# Shaping a nanobody against phage tail assembly chaperone G

Target, phage tail assembly chaperone G from the Bacillus cereus group: MELKLRIDGKLKTFKQAANMPAIRFKQSIALASQFEVNPSEELLERIVEFISNDLYDSKFTPEEFWGGLNVDELLKVVMEQLASPMHRSRAYIEQLKN

Starting binder, a nanobody (VHH): QVQLQESGGGLVQPGGSLRLSCAASGSSISNFLLGWYRQDPGKGRELVALIGRKGGAMYAGSVKGRFTISRDNAKNTVYLEMSSLKPEDTAVYYCNAWKLTSSGTVEFFWGQGTQVTVSS

Here is the predicted structure of the unmutated complex.
């Protein structure tokens, strides 16, 4: 799963961590579910911190996330990133076999 | 697939009120997170309000206390009640619906927009 952010006028591409512990999958789904049911600015801020720190291993800051996206794509990107562990479930299982 | 159609925009004096409606067709909105965005010419769309599946709502600071988002799942419609309107509220207002599918993809849908103009 990748994320493209505009930082210092340049479009940069970041990759999520290759190995994702099950706890991050659980946290990601829980955040997505909470936001869909009862959105708030506080929850959105926590989600952005989670994406930066836990999904991307701090390869960019929360501030760079906020500044690197157009406002009209923000919620779509946020939810796609939170949903990414569901897409990665097969890759995670294959890593366990090794 | 859901199609969204906004209505209720128009010209209003400062301090006035409008009610925007967004009628959905093709699918029930009951499983969607719903929102209103607005866009000034030459700028990106700004989030105005969101309403979750259980009715919890979130607002941009600039409209908090003046705007109210609501949903009527039986009528398949989301509303934005706007009061104490100011010239800076002038924009095209867009309805938005999205959900996370069981396969982990995000479905995102936009309406065509309705113009709100606040002017003397």
């Amino acid at each position: 799963m990748e994320l493209k952010l505009r930082i210092d006028g340049k479009l940069k591409t970041f990759k999520q961590a290759a190995n994702m512990p099950a706890i991050r999958f659980k946290q990601s789904i829980a955040l997505a579910s909470q936001f869909e049911v009862n959105p708030s600015e506080e929850l959105l801020e926590r989600i952005v911190e989670f994406i930066s720190n836990d999904l991307y291993d701090s390869k960019f800051t929360p501030e760079e996330f906020w500044g690197g996206l157009n406002v009209d794509e923000l919620l779509k990107v946020v939810m796609e990133q939170l949903a990414s562990p569901m897409h990665r479930s097969r890759a995670y299982i294959e890593q366990l076999k090794n | 697939q859901v199609q969204l159609q906004e209505s209720g925009g128009g010209l209003v004096q400062p301090g006035g009120s409008l009610r925007l409606s967004c009628a959905a067709s093709g699918s029930s909105i009951s499983n969607f997170l719903l929102g209103w965005y607005r866009q000034d010419p030459g700028k990106g769309r700004e989030l105005v309000a969101l309403i979750g599946r259980k009715g919890g709502a979130m607002y941009a600071g600039s409209v908090k206390g003046r705007f109210t988002i609501s949903r009527d799942n039986a009528k398949n419609t989301v509303y934005l009640e706007m009061s104490s309107l100011k010239p800076e509220d002038t924009a095209v207002y867009y309805c938005n619906a999205w959900k996370l599918t069981s396969s982990g993809t995000v479905e995102f849908f936009w309406g065509q927009g309705t113009q709100v103009t606040v002017s003397s």

None of these binders has been made or assayed, so all structures and binding effects are predictions. Residues are numbered sequentially along each chain, not by an antibody scheme.

The site has two sides. On one, the target's helical F35, E36 and V37 lead through a loop, N38 to S40, to E41. This side faces the binder's CDR2 and L33 of CDR1. On the other, helical target residues from V71 to R90 face CDR3 and part of the framework. Each variant is built on the best design so far, called the baseline, and compared with it. All substitutions are in the binder.

## The CDR3 tip and CDR2

What does S102W, at the tip of CDR3, do to the complex?

Result: It is predicted to be harmless, but no improvement, so the baseline stays. Serine has no lasting target contact, and tryptophan only grazes the target's R90, probably leaving most of its ring unburied.

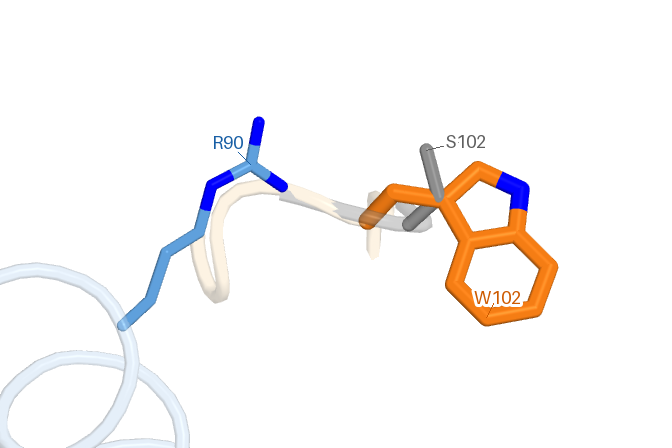
S102W beside the target's R90, with the old side chain in gray, the new one in orange and the target in blue. Dashes in these pictures mark polar contacts in a single prediction; the discussion ignores those that don't recur across predictions.

How does Y59H in CDR2 compare?

Result: It scores about level with the baseline and is not kept. Either ring merely brushes the target's E41. A backbone hydrogen bond appears elsewhere, between binder S102 and target R90, without evident benefit.

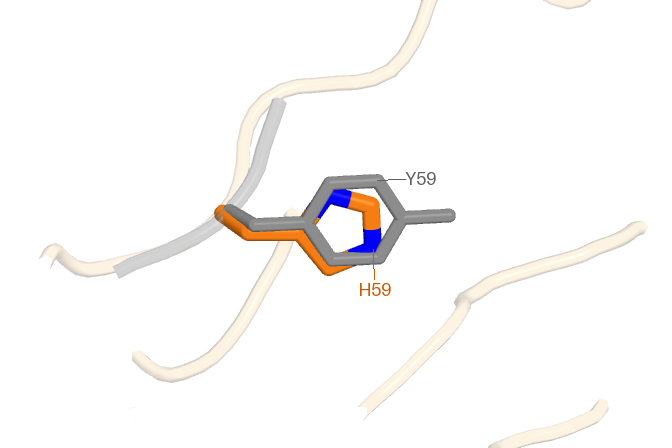
Y59H, with no target residue near enough to be drawn.

What follows from G52N and G56D in CDR2, together with L100I and T105N in CDR3?

Result: The set is expected to hurt badly and is dropped. In the baseline, both glycines lie lightly against the target around V37 and P39. Binder L100 rests on target A83 and makes a backbone hydrogen bond to E36, while binder T105 skims target H87. The variant cannot be placed reliably, so there are no new contacts to compare.

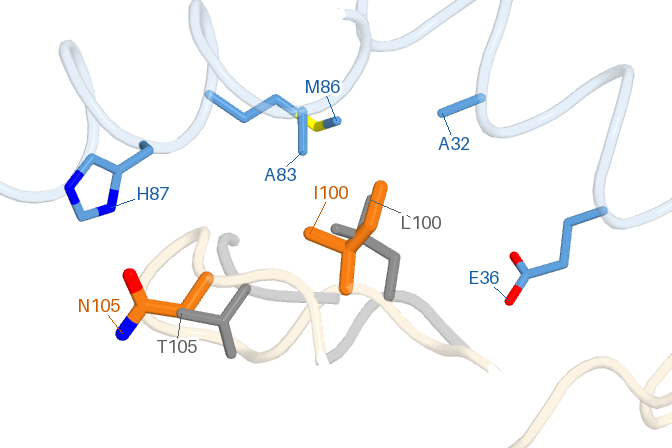
L100I and T105N with the target's A32, E36, A83, M86 and H87.

What is the effect of M58I in CDR2?

Result: The substitution is predicted to be neutral, and methionine stays. Both side chains lie against the target's P39 and S40, with isoleucine trading E41 for F35. Binder R53 gains target V37 while binder L33 loses target P39, which suggests that packing is simply redistributed.

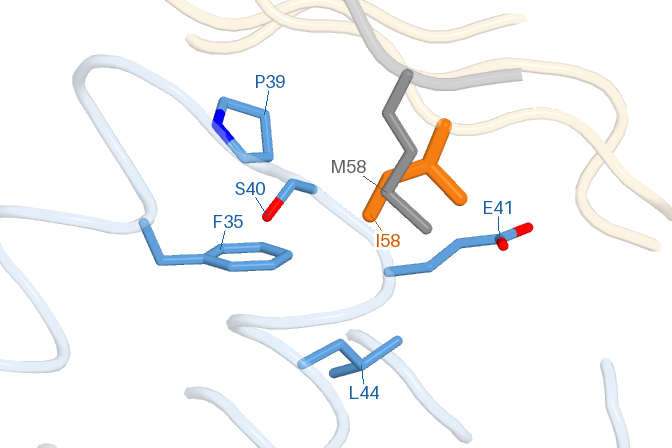
M58I among the target's F35, P39, S40, E41 and L44.

How does S102E, an acidic substitution in CDR3, fare?

Result: It is expected neither to help nor to hurt, and is not adopted. Where serine had no steady partner, glutamate makes a backbone hydrogen bond to the target's R90. Despite the opposite charges, no salt bridge appears.

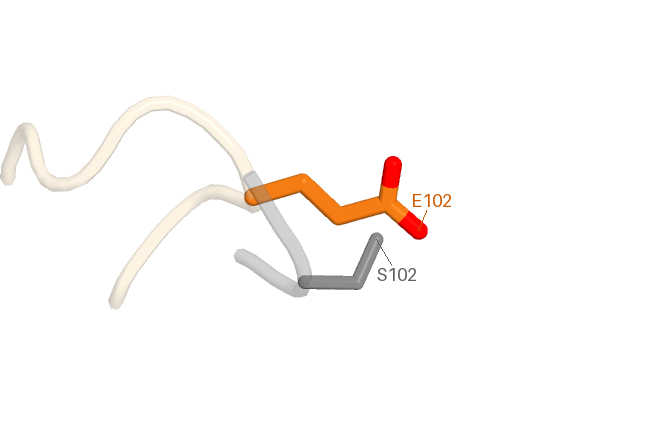
S102E, with no target residue within drawing range.

What does G52N in CDR2 do alone?

Result: It is predicted to destabilize the complex severely, so glycine stays. G52 lightly touches the target's E36, V37 and P39, whereas asparagine leaves the binder without a dependable pose. There may be no room for a side chain, or CDR2 may need a backbone shape that glycine adopts easily. This substitution could by itself account for the earlier combination containing it.

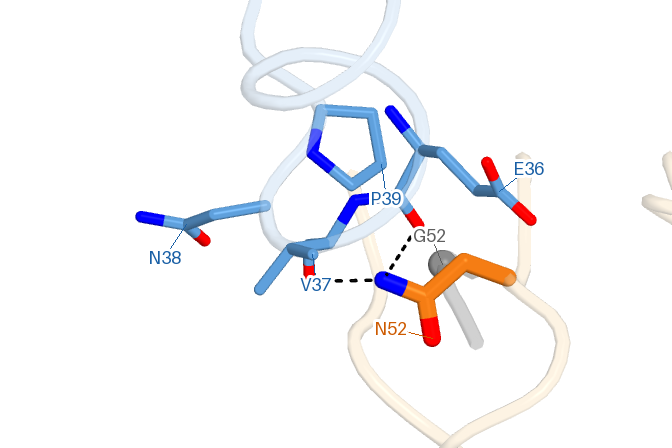
G52N next to the target's E36, V37, N38 and P39.

## The flanks of CDR2 and CDR3

Where does a variant with L50I, K54R and Y59H in CDR2 and F108T in CDR3 stand?

Result: It scores about the same as the baseline, which is retained. Isoleucine preserves leucine's contacts with the target's F35, P39 and L75. Arginine stays against target V37 and adds a hydrogen bond between their backbones, and histidine remains marginal. Threonine gives up phenylalanine's packing on target L75 and K76, though binder V106 now reaches K76. Gains and losses may cancel.

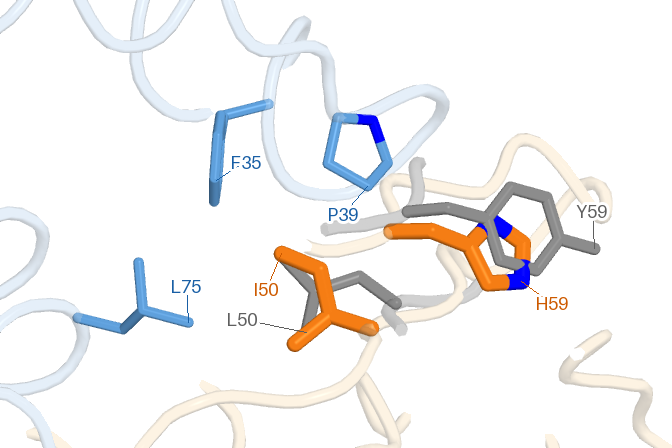
L50I and Y59H with the target's F35, P39 and L75.

What happens with R53E in CDR2 plus S102P, G104E and V106P in CDR3?

Result: The combination is predicted to be harmful and is set aside. In the baseline, R53 forms a salt bridge and a backbone hydrogen bond with target E36, G104 bonds through the backbone to target H87, V106 covers target M79 and E80, and S102 is free. No trustworthy pose emerges for the variant. Repulsion from E36 or a loop distorted by prolines could contribute, but neither is isolated.

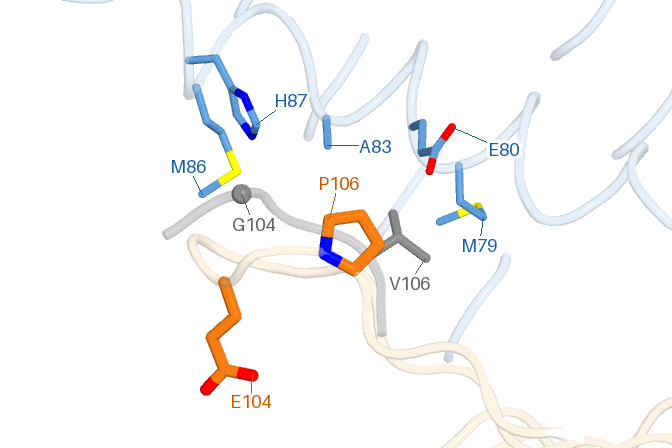
G104E and V106P, laid onto the earlier design's pose, with the target's M79, E80, A83, M86 and H87.

How does Y59R in CDR2 affect the design?

Result: The change is predicted to be harmless and is not carried forward. Arginine could in principle pair with the target's E41, but it loses even tyrosine's faint contact.

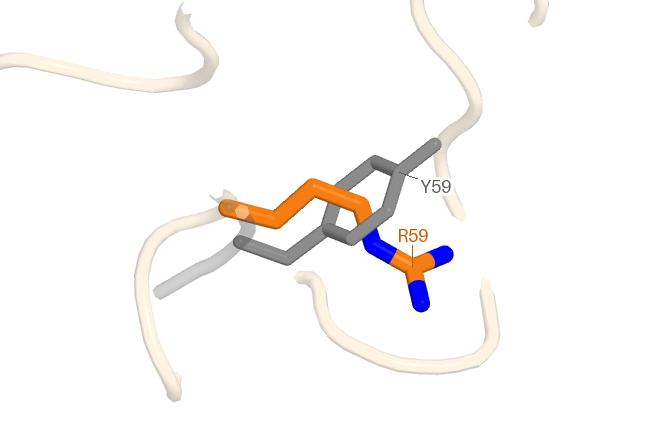
Y59R, with no target residue close enough to show.

What comes of G52E and R53K in CDR2 with S103Q and F108E in CDR3?

Result: This variant scores far below the baseline and is discarded. Its position on the target is uncertain, so the fate of R53's salt bridge, S103's light touch on target H87 and F108's packing is unknown. Given G52N, the loss of that glycine is a plausible cause.

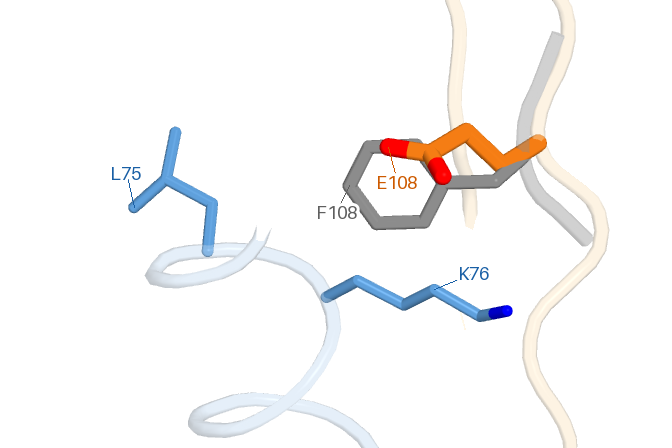
F108E, laid onto the earlier design's pose, beside the target's L75 and K76.

What does T101Y in CDR3 change?

Result: Little change in binding is expected, and threonine stays. Neither residue holds a target contact. Elsewhere, binder R53 picks up target V37 and binder L33 lets go of target E36.

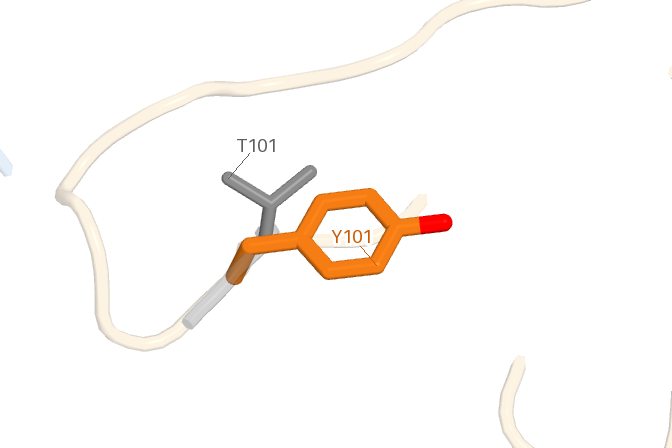
T101Y, with no target residue close enough to appear.

## Around the target's F35, E36 and M79

How do L33M in CDR1, R53Y in CDR2, and W98Y and T105S in CDR3 fare together?

Result: They are predicted to be neutral overall, leaving the baseline in place. Methionine keeps the target's F35 and P39 and exchanges E36 for L75. Y53 replaces the salt bridge to target E36 with a hydrogen bond and packs against E36 and V37. Y98 loses target F35, keeps E36 and M79, and hydrogen bonds to E36, while binder L100 loses its backbone bond there. Position 105 still just skims target H87.

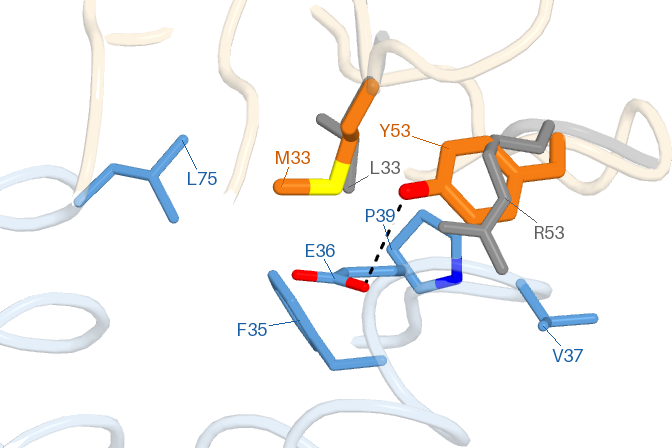
L33M and R53Y with the target's F35, E36, V37, P39 and L75.

What is the effect of W98V in CDR3?

Result: It is predicted to stabilize the complex greatly, and this variant becomes the baseline. Tryptophan presses against the target's F35, E36 and M79, whereas valine hardly reaches M79. Although binder L33 loses target E36, binder R53 now packs against target E36 and V37, and framework W110 against target D72. The bulky ring may have kept the surrounding surfaces from settling together, so a residue with many contacts can still be a poor fit.

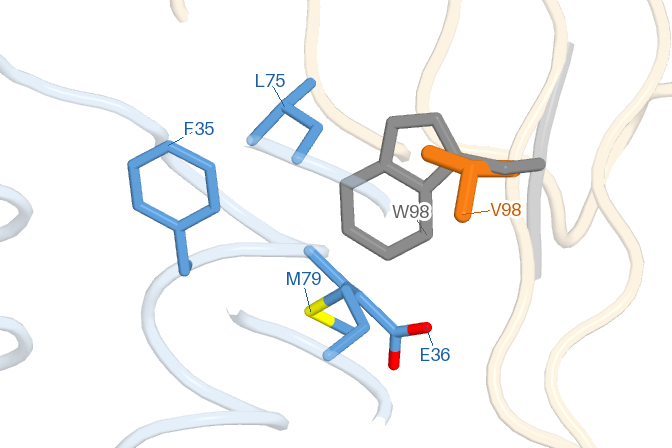
W98V facing the target's F35, E36, L75 and M79.

How does a variant with L50F in CDR2 and S102L, S103T and F108E in CDR3 compare?

Result: It is expected to hurt considerably and is rejected. F50 keeps leucine's partners, the target's F35, P39 and L75, and E108 still lies on target K76. L102 loses the backbone bond that serine makes to target R90 in this baseline, and position 103 remains peripheral. Among other shifts, binder L33 moves from target P39 to L75, and binder Y37 replaces W110 on target D72. These contacts do not clearly explain so large a drop.

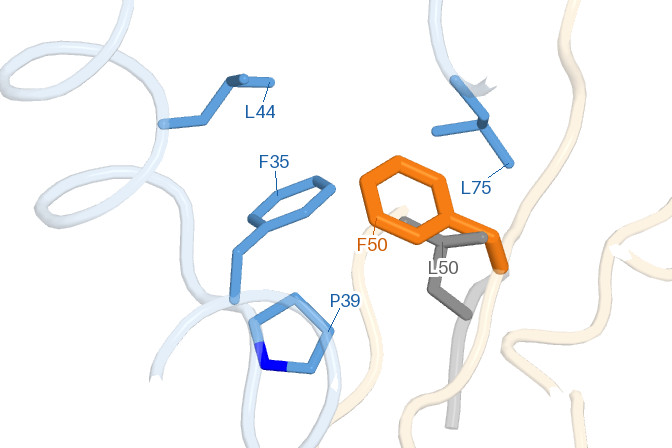
L50F among the target's F35, P39, L44 and L75.

## Along the target's loop and helices

What do A57P in CDR2 and S103N, V106F and F108L in CDR3 do?

Result: Together they are predicted to be very harmful, and none is kept. Proline loses alanine's light touch on the target's N38 and P39, L108 leaves target K76, and F106 keeps target M79 but swaps E80 for A83. Binder N103 and G56 gain backbone bonds to target R90 and N38, yet binder R45, R53 and L100 lose packing on target D72, E36 and A83, respectively. Such scattered losses suggest that the whole binder shifts.

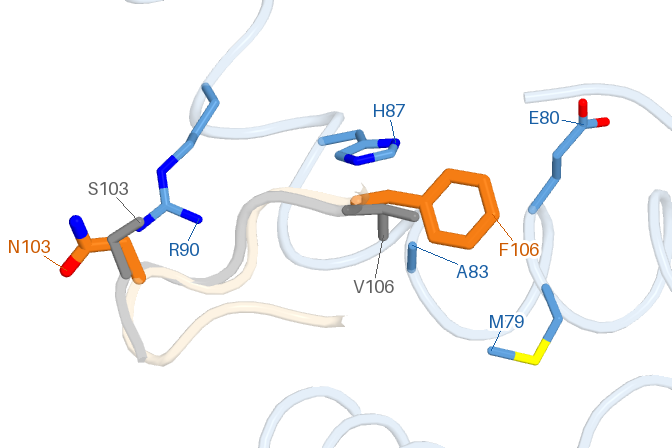
V106F and S103N, with the old binder laid onto the new pose, near the target's M79, E80, A83, H87 and R90.

What is the outcome of L33S in CDR1, G52F and R53T in CDR2, and G104F in CDR3?

Result: The variant scores far below the baseline, which stands. No reliable pose is found. The substitutions remove the leucine that covers target F35 and P39 and the arginine paired with target E36, and they put rings on glycines lying next to the target. Crowding at position 52 is again a suspect, though not the only one.

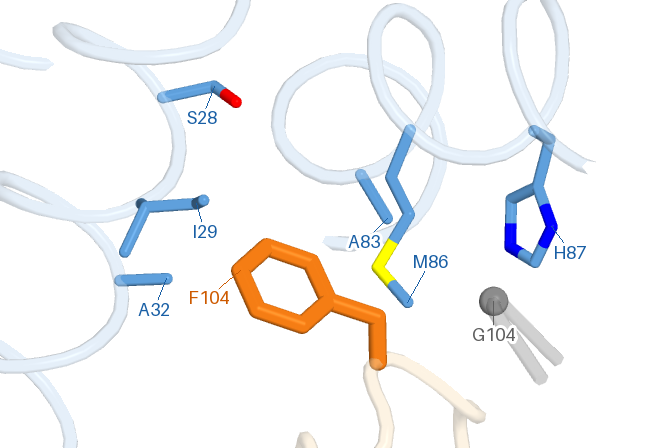
G104F with the target's S28, I29, A32, A83, M86 and H87.

What follows from R53K and K54G in CDR2 with V98L and F108N in CDR3?

Result: The set is expected to help and becomes the baseline. Where valine only grazed the target's M79, leucine packs against L75, K76 and M79, perhaps filling the space without an aromatic ring's bulk. K53 keeps its packing and its backbone bond to target E36, but loses the salt bridge and the backbone bond to V37. G54 gives up packing on target V37 while retaining its own backbone bond, and N108 stays on target K76. Elsewhere, binder Y37 meets target V71, binder G56 makes a backbone bond to target N38, and binder K64 forms a salt bridge with target E41. No single substitution can be given the credit.

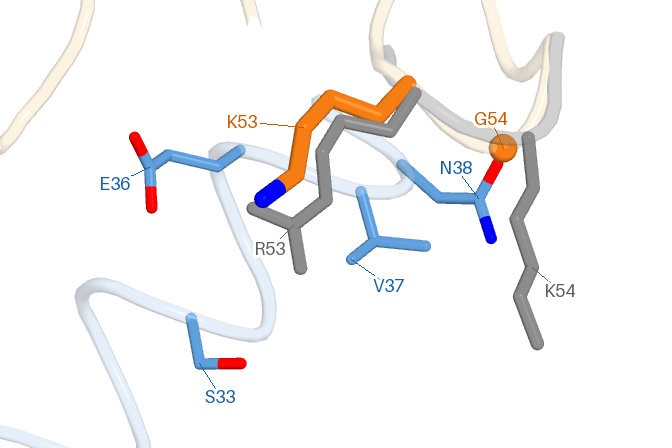
R53K and K54G beside the target's S33, E36, V37 and N38.

## The whole interface

The best design carries R53K, K54G, W98L and F108N relative to the start. It scores far above the starting nanobody, and its interface is predicted with confidence.

Final sequence: QVQLQESGGGLVQPGGSLRLSCAASGSSISNFLLGWYRQDPGKGRELVALIGKGGGAMYAGSVKGRFTISRDNAKNTVYLEMSSLKPEDTAVYYCNALKLTSSGTVENFWGQGTQVTVSS

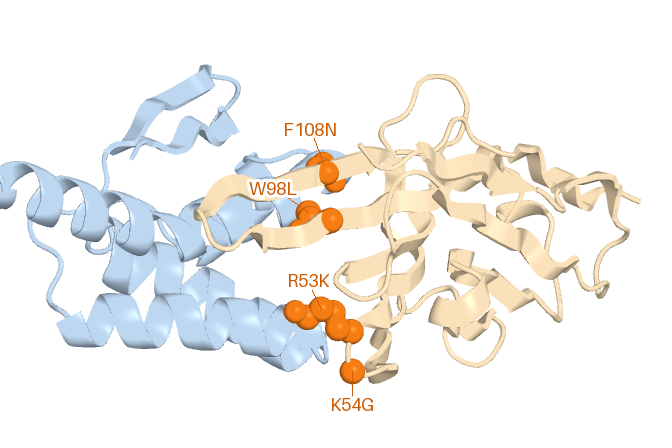
The final complex, with the target in pale blue, the binder in pale orange and the side chains that differ from the start as orange spheres.

The predictions favor an aliphatic side chain over tryptophan at binder position 98, opposite the target's M79. Valine is supported on its own, and leucine as part of a combination. They also favor glycine at 52, where every variant carrying a replacement fares much worse.

Around the target's F35 and P39, the favored designs place nonaromatic hydrophobic residues at binder positions 33, 50 and 58. Positions 53, 54 and 56 hold the target's E36 to N38 through backbone hydrogen bonds, and a salt bridge from 53 appears dispensable. In CDR3, L100 and V106 supply aliphatic packing around target M79, G104 bonds to target H87, and position 108 need not be aromatic. Framework Y37, R45 and W110 rest on target V71 and D72, while K64 offers a positive charge to target E41.

Single substitutions at the peripheral positions 59, 101 and 102 bring no predicted gain. The clearest things to avoid are a side chain at 52 and tryptophan at 98. Phenylalanine at 50, glutamate at 108 and replacements of G104 or V106 also call for caution, although they appear only in combinations, so their individual effects are unknown.